A glutamate set among tyrosines and methionines marked the binding site on the effector-binding domain-containing protein from Micrococcales, here the target of a 64-residue minibinder. All structures and binding effects described were predicted by computation, and none was measured in a laboratory.

Target sequence: MVTEGAPEIVELERTTIAAIRETVPMAEITAFFDRAFGTLMRVLQSQGLAPAGPPVGVYWSMPTDRVDVSVGFPTAREAVPAGGVAPEHLPGGRALQLTHVGSYDSMTRSYDRMVRWAGERSLELGPMMWETYLTEPSPEGDASAARTLITWPLRDDA

Starting binder: MNEEHDDRLDAILEDARKGKYTPEESYKKMEDVFEEAKRKGAPDLNPNHYFAYVVSLVHIIRHN

Folding the sequences together gives this model.
Amino acid sequence: MVTEGAPEIVELERTTIAAIRETVPMAEITAFFDRAFGTLMRVLQSQGLAPAGPPVGVYWSMPTDRVDVSVGFPTAREAVPAGGVAPEHLPGGRALQLTHVGSYDSMTRSYDRMVRWAGERSLELGPMMWETYLTEPSPEGDASAARTLITWPLRDDA
Amino acid sequence: MNEEHDDRLDAILEDARKGKYTPEESYKKMEDVFEEAKRKGAPDLNPNHYFAYVVSLVHIIRHN
Repeated sequence: MVTEGAPEIVELERTTIAAIRETVPMAEITAFFDRAFGTLMRVLQSQGLAPAGPPVGVYWSMPTDRVDVSVGFPTAREAVPAGGVAPEHLPGGRALQLTHVGSYDSMTRSYDRMVRWAGERSLELGPMMWETYLTEPSPEGDASAARTLITWPLRDDA
Repeated sequence: MNEEHDDRLDAILEDARKGKYTPEESYKKMEDVFEEAKRKGAPDLNPNHYFAYVVSLVHIIRHN
């Protein structure tokens, strides 16, 4: 049994992902994720690469009306750049992690909890973070059972 | 401390869930709240807190 939804400080290893990175208007984010996943699956298959774990969405900086975002999969080796897919690296070091259980509608509560938890402990959250989508998308079914791991690196001097 | 601006950001997210505004309109409303908070020196609405709200809006747009 695991305590769900409790923030934890973890020490990350640097991770290699195969990803597509674009700066997209916020209104186009759904279309970007859809086409990026399609392209990723095609390119990885053509290179004989299997995903080494669940997909990630990486926010490289605070979004505005435009979002600097990557969609990707961890891989055991670097993908050869093709079709917009390139290797990218998620930073190692200390990070705050929280597993969000439930629909994306309630994500604000988990993020808010992380920010307050960090502030109470004088920890500074860094300028980028990523989500790991632990469950397969479900149009209806078990949205209440969906799980998203939120990883938010701490600033260097933490 | 933080209540007024958080309430306004929460309301913007709720309106977005209902499809009341375009994504661009929703983001602009959130930006207006954040800029007002900065102008008034409201220390309880820090950039990381705002980051969380904007990412939440992204999720609403993705799944709306």

The binder's third helix formed most of the interface, with its H59 hydrogen-bonded to that glutamate, target E131. Each variant carried binder mutations made in the parent sequence, meaning the best design up to that point.

Y27N and V58R replaced a tyrosine touching target M26, T64 and D65 and a valine touching target M26, I29 and Y59. The pair was predicted to impair binding and was dropped. No reliable pose emerged, but burying arginine among hydrophobic residues and losing the tyrosine ring were both plausible costs.

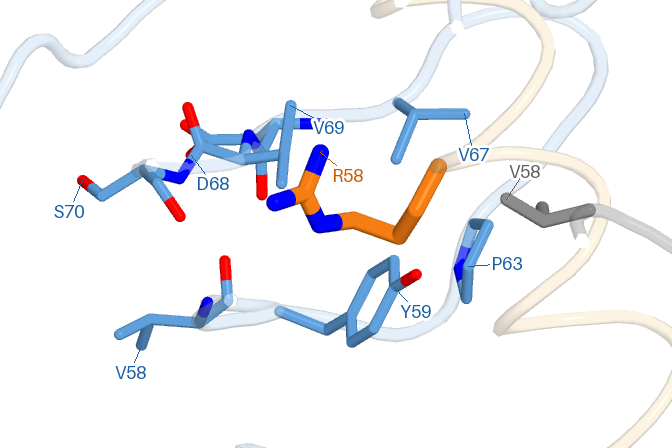
V58R is overlaid on the parent sequence's pose near target Y59, P63 and V67, with the old side chain gray, the new one orange and target residues blue. These views use one predicted model apiece and draw its polar contacts as dashes; a bond that most other predictions lack is treated as absent in the text.

E24I altered a second-helix glutamate that grazed target A27. It was predicted to be tolerated, without gain, and was not kept. Isoleucine rested against target D65, an acidic partner that probably offered it little.

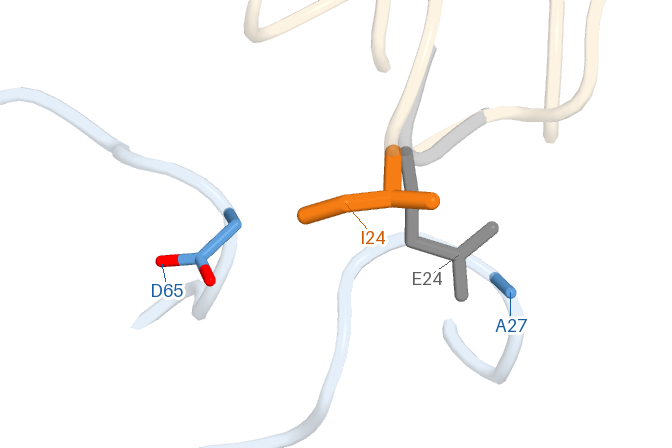
E24I is shown with target A27 and D65.

E3Y changed a loop residue without steady target contact, while F51W enlarged a ring lying against target Y59, S61, M62, P63, M129 and W152. This variant was superior by the score and became the parent sequence. Tryptophan exchanged target Y59 and M129 for P127 and M128, and binder Y3 found no steady partner. Neither mutation could be credited from this comparison alone.

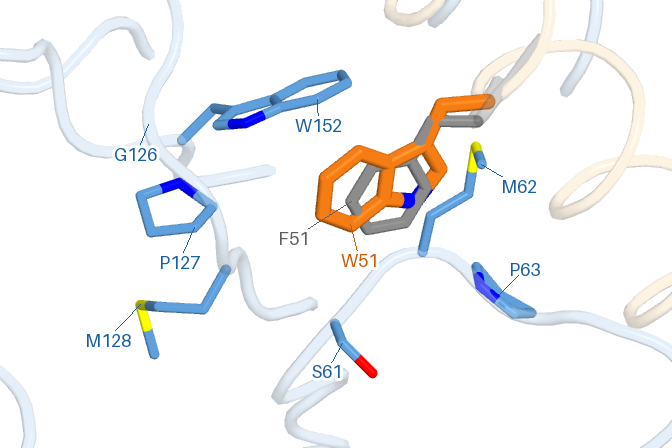
F51W appears among target M62, P63, P127, M128 and W152.

W51V shrank that tryptophan, and S56L replaced a serine hydrogen-bonded to target T108. Together they were predicted to be damaging and were discarded. Valine reached only target M62 and W152, while leucine touched target M107, T108 and Y111 without hydrogen bonding. Lost ring surface or lost polar bonds could have been responsible.

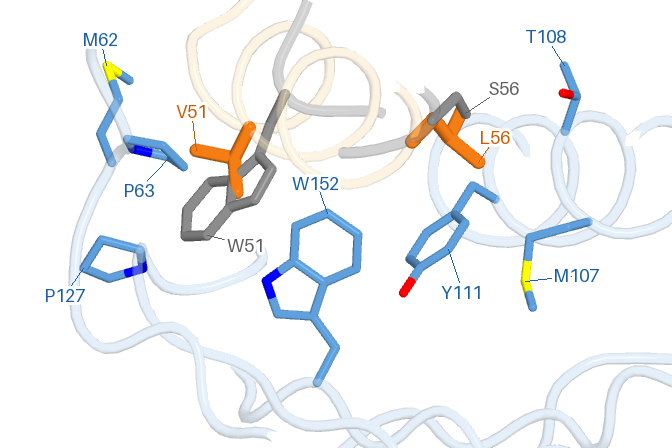
W51V and S56L are drawn with target M62, T108, Y111 and W152.

F34Y changed a residue with no consistent target contact, and V54L lengthened a valine touching target P63. The combination was predicted to improve binding and was carried forward. Binder Y34 still lacked a target partner, whereas leucine added target M62. Better hydrophobic coverage was a possible reason, though the mutations were not separated.

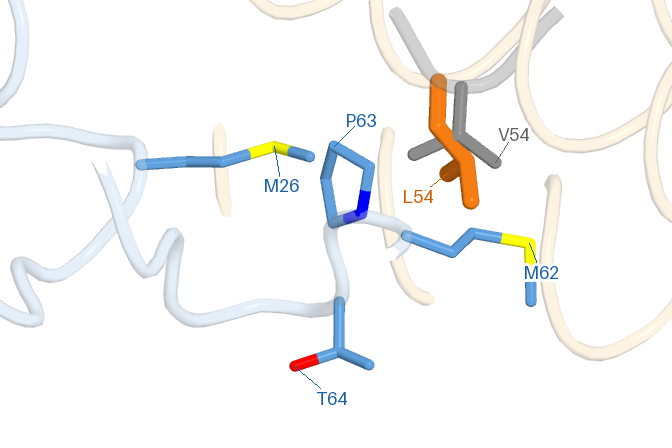
V54L is shown beside target M62 and P63.

W51F restored phenylalanine where tryptophan spanned target S61 to P63, P127 to M129, and W152. The reversion was predicted to be advantageous and was retained. The smaller ring gave up target P127 but regained Y59, suggesting a better fit in this background and casting doubt on tryptophan's part in the earlier gain.

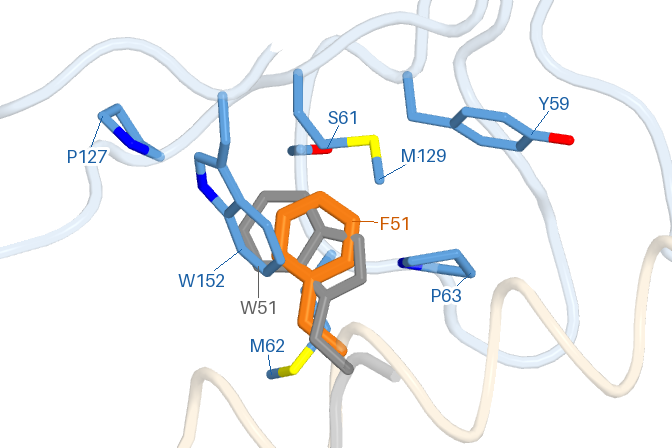
W51F appears among target Y59, M62, P63, M129 and W152.

V55W replaced a valine nestled against target Y59, P63 and Y111. The variant was far inferior by the score and was rejected. It could not be placed with confidence, perhaps because tryptophan overfilled the space between the tyrosines.

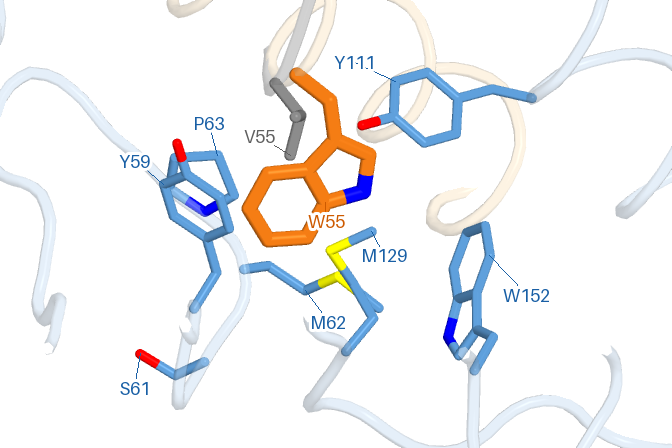
V55W is drawn with target Y59, P63 and Y111.

V55K changed the same valine, alongside H63Y at a histidine touching target Y104. These were predicted to be severely damaging, and neither was kept. Tyrosine maintained the Y104 contact, and lysine formed a salt bridge to target E131 and a hydrogen bond to target Y111. Those bonds may not have repaid the cost of burying a charge, and binder F51 also lost target Y59.

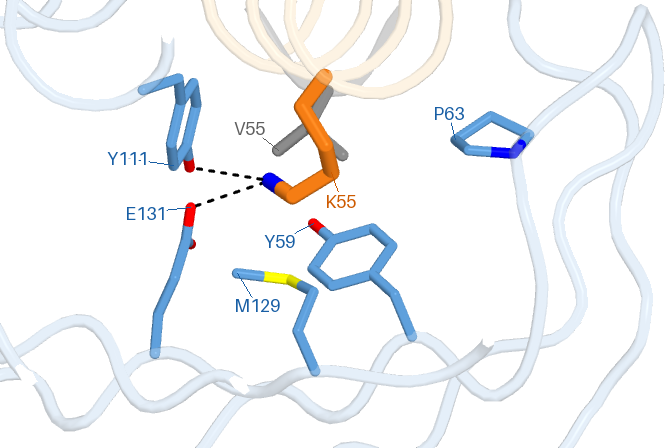
V55K is shown with target Y59, Y111, M129 and E131.

L13G and L57V shortened leucines touching target T108 and M26, respectively. Binding was predicted to be greatly impaired, so the parent sequence stood. There was no dependable pose to inspect. Glycine and valine both favor helices less than leucine does, so the binder's fold may have suffered.

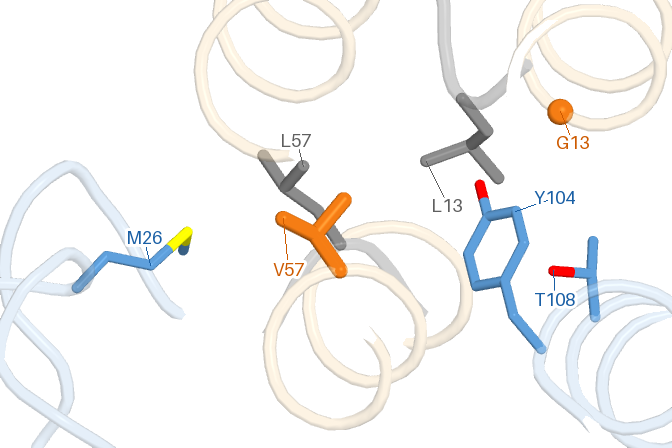
L57V and L13G appear with target M26, Y104 and T108.

H59L replaced the histidine bonded to target E131 and lying against Y104 and M107, while H63F changed its neighbor on Y104. Inferior by the score, the pair was set aside. Phenylalanine still met target Y104, but leucine lost both that contact and the E131 hydrogen bond, possibly leaving the carboxylate poorly satisfied.

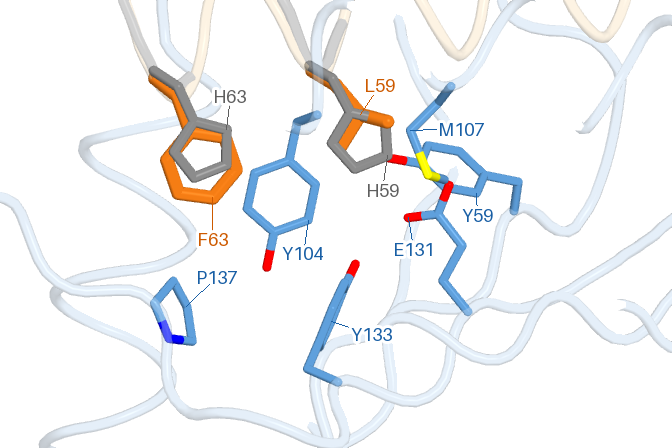
H59L and H63F are drawn with target Y104, M107 and E131.

D6Q neutralized a first-helix aspartate that formed a salt bridge with target R116. It was predicted to improve binding and entered the parent sequence. Glutamine lost the bridge and only brushed target D112, so the contacts did not explain the gain.

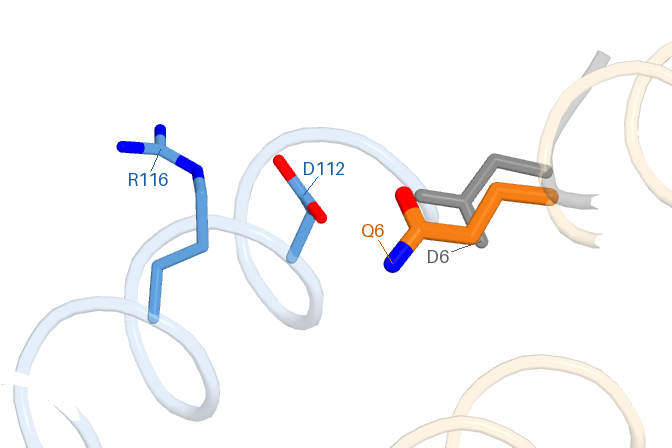
D6Q is shown near target D112 and R116.

Y27T removed the ring on target M26, T64 and D65, and V55K replaced a valine now touching target Y59, Y111 and M129. The variant was predicted to be highly damaging and was dropped. Threonine kept only target D65. Lysine again bonded to target E131 and Y111 while binder F51 lost target Y59, which pointed to a poorly accommodated charge, although V55K was never tested alone.

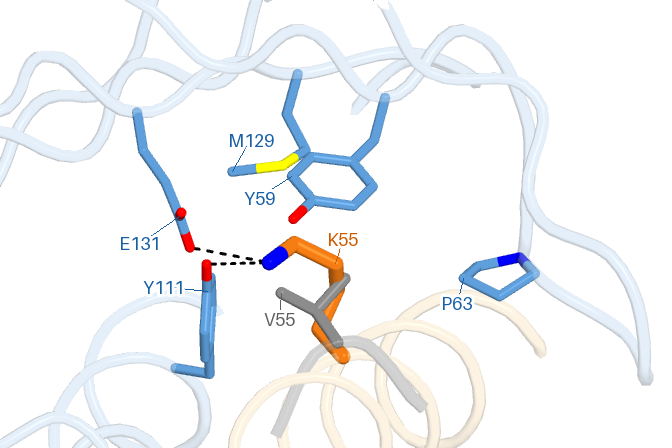
V55K appears among target Y59, P63, Y111 and E131.

I61M changed an isoleucine against target M26 and I29, and H63Y changed the histidine on target Y104. They were predicted to impair binding and were not retained. Tyrosine stayed on Y104, and methionine preserved a backbone hydrogen bond to target T30 but lost I29, perhaps for lack of isoleucine's branched shape.

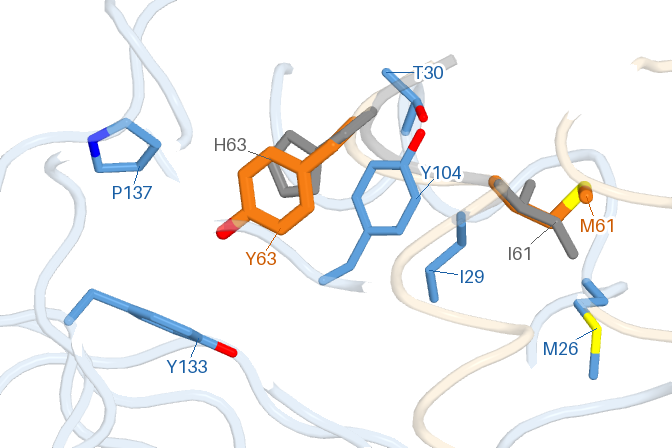
I61M and H63Y are drawn with target M26, I29, T30 and Y104.

A52G removed a methyl group touching target Y111, and V58I extended a valine touching target I29 and Y59. This pair was superior by the score and was adopted. Glycine scarcely reached Y111, while isoleucine added target M26, P63 and V67. Fuller occupation of this hydrophobic pocket was a likely contributor, but neither mutation was isolated.

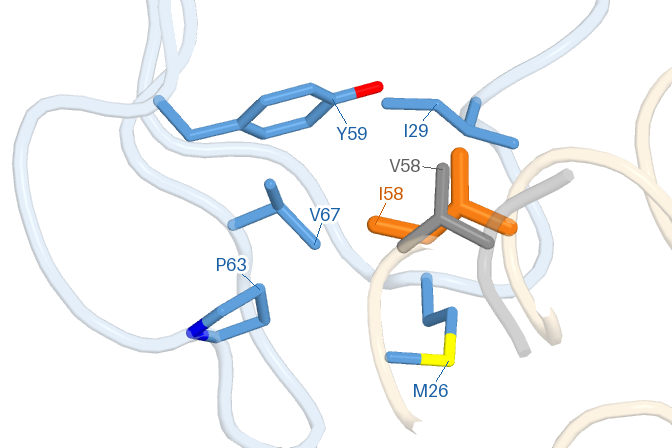
V58I is shown among target M26, I29, Y59, P63 and V67.

N48F replaced an asparagine lying against target V115, L125 and W152. The score was essentially unchanged, and asparagine stayed. Phenylalanine met the same residues, suggesting that this patch offered little reward for hydrophobic bulk.

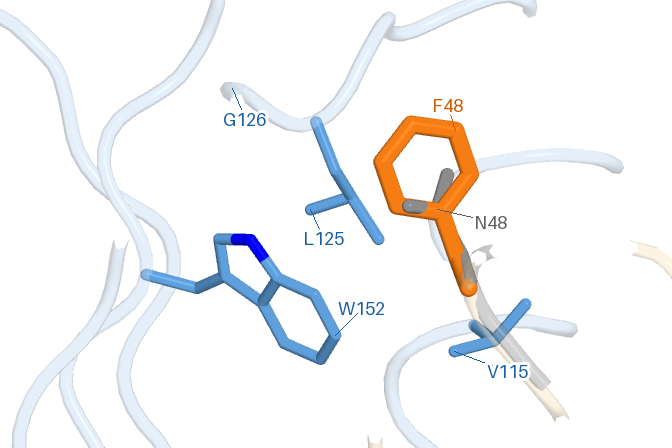
N48F appears beside target V115, L125 and W152.

Q6L changed the glutamine skimming target D112, and I61M again replaced the isoleucine on target M26 and I29. The result was inferior by the score and was discarded. Leucine only grazed target R116, and methionine once more lost I29, strengthening the suspicion that this contact mattered.

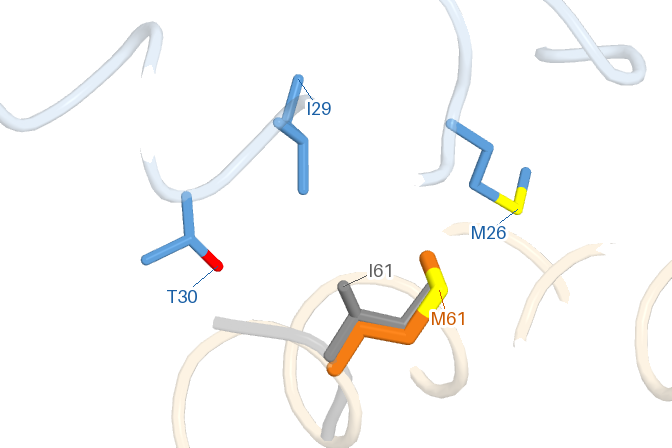
I61M is drawn with target M26, I29 and T30.

R17K altered an arginine holding target D105 through a salt bridge and a hydrogen bond to its backbone, while N48E placed a charge by target V115, L125 and W152. The pair was predicted to be tolerated, with no advantage, and was not adopted. Lysine kept the hydrogen bond without the bridge, and glutamate kept asparagine's neighbors, perhaps leaving its charge exposed to water.

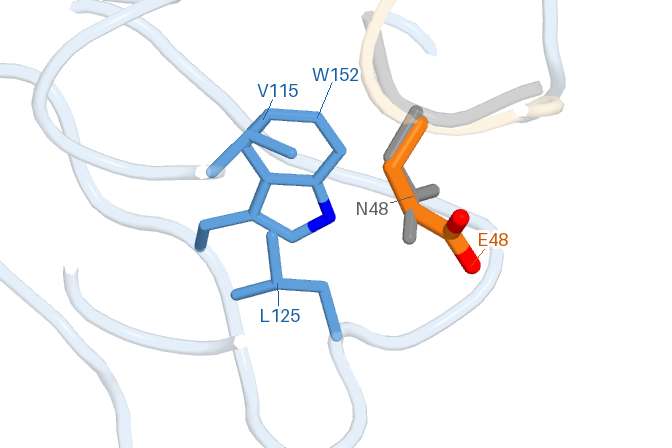
N48E is shown with target V115, L125 and W152.

R17K alone changed the same partner of target D105. It was about level by the score, so arginine remained. Lysine touched D105 with neither polar bond, implying that those bonds contributed little.

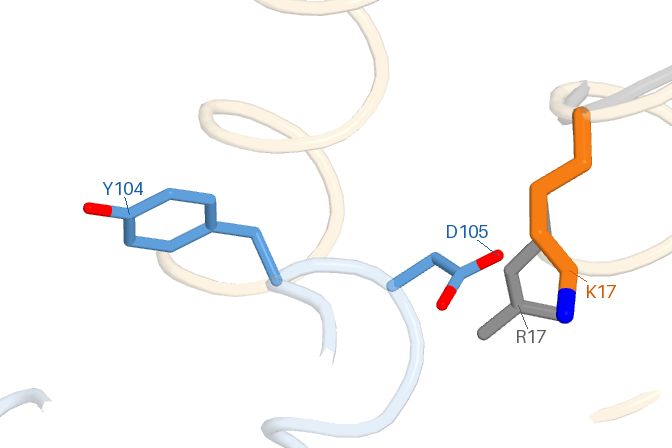
R17K appears beside target Y104 and D105.

The best design carried E3Y, D6Q, F34Y, A52G, V54L and V58I. It was far superior to the start by the score, and its interface was predicted with confidence.

Final binder: MNYEHQDRLDAILEDARKGKYTPEESYKKMEDVYEEAKRKGAPDLNPNHYFGYLVSLIHIIRHN

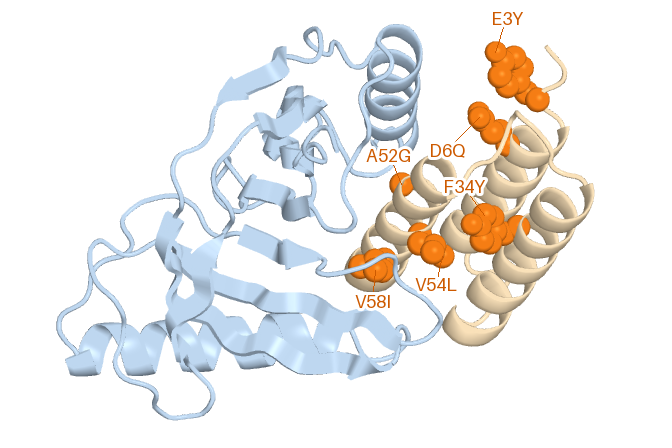
The whole final complex is shown with the target pale blue, the binder pale orange and side chains differing from the start as orange spheres.

Overall, the predictions favored a third helix with closely fitted hydrophobic side chains: phenylalanine at binder position 51 against target Y59 and W152, leucine at 54 on target P63, a small valine at 55, and isoleucines at 58 and 61 against target M26 and I29. They also favored keeping binder S56 and H59 as hydrogen-bond partners for target T108 and E131, along with binder L13, Y27 and L57. Apart from positions 51 and 55, these preferences rested on paired mutations. Binder positions 17, 24 and 48 accepted the alternatives tried, and salt bridges brought no dependable benefit. The predictions argued against methionine at 61, arginine at 58 and, most strongly, a bulky or positively charged side chain at 55.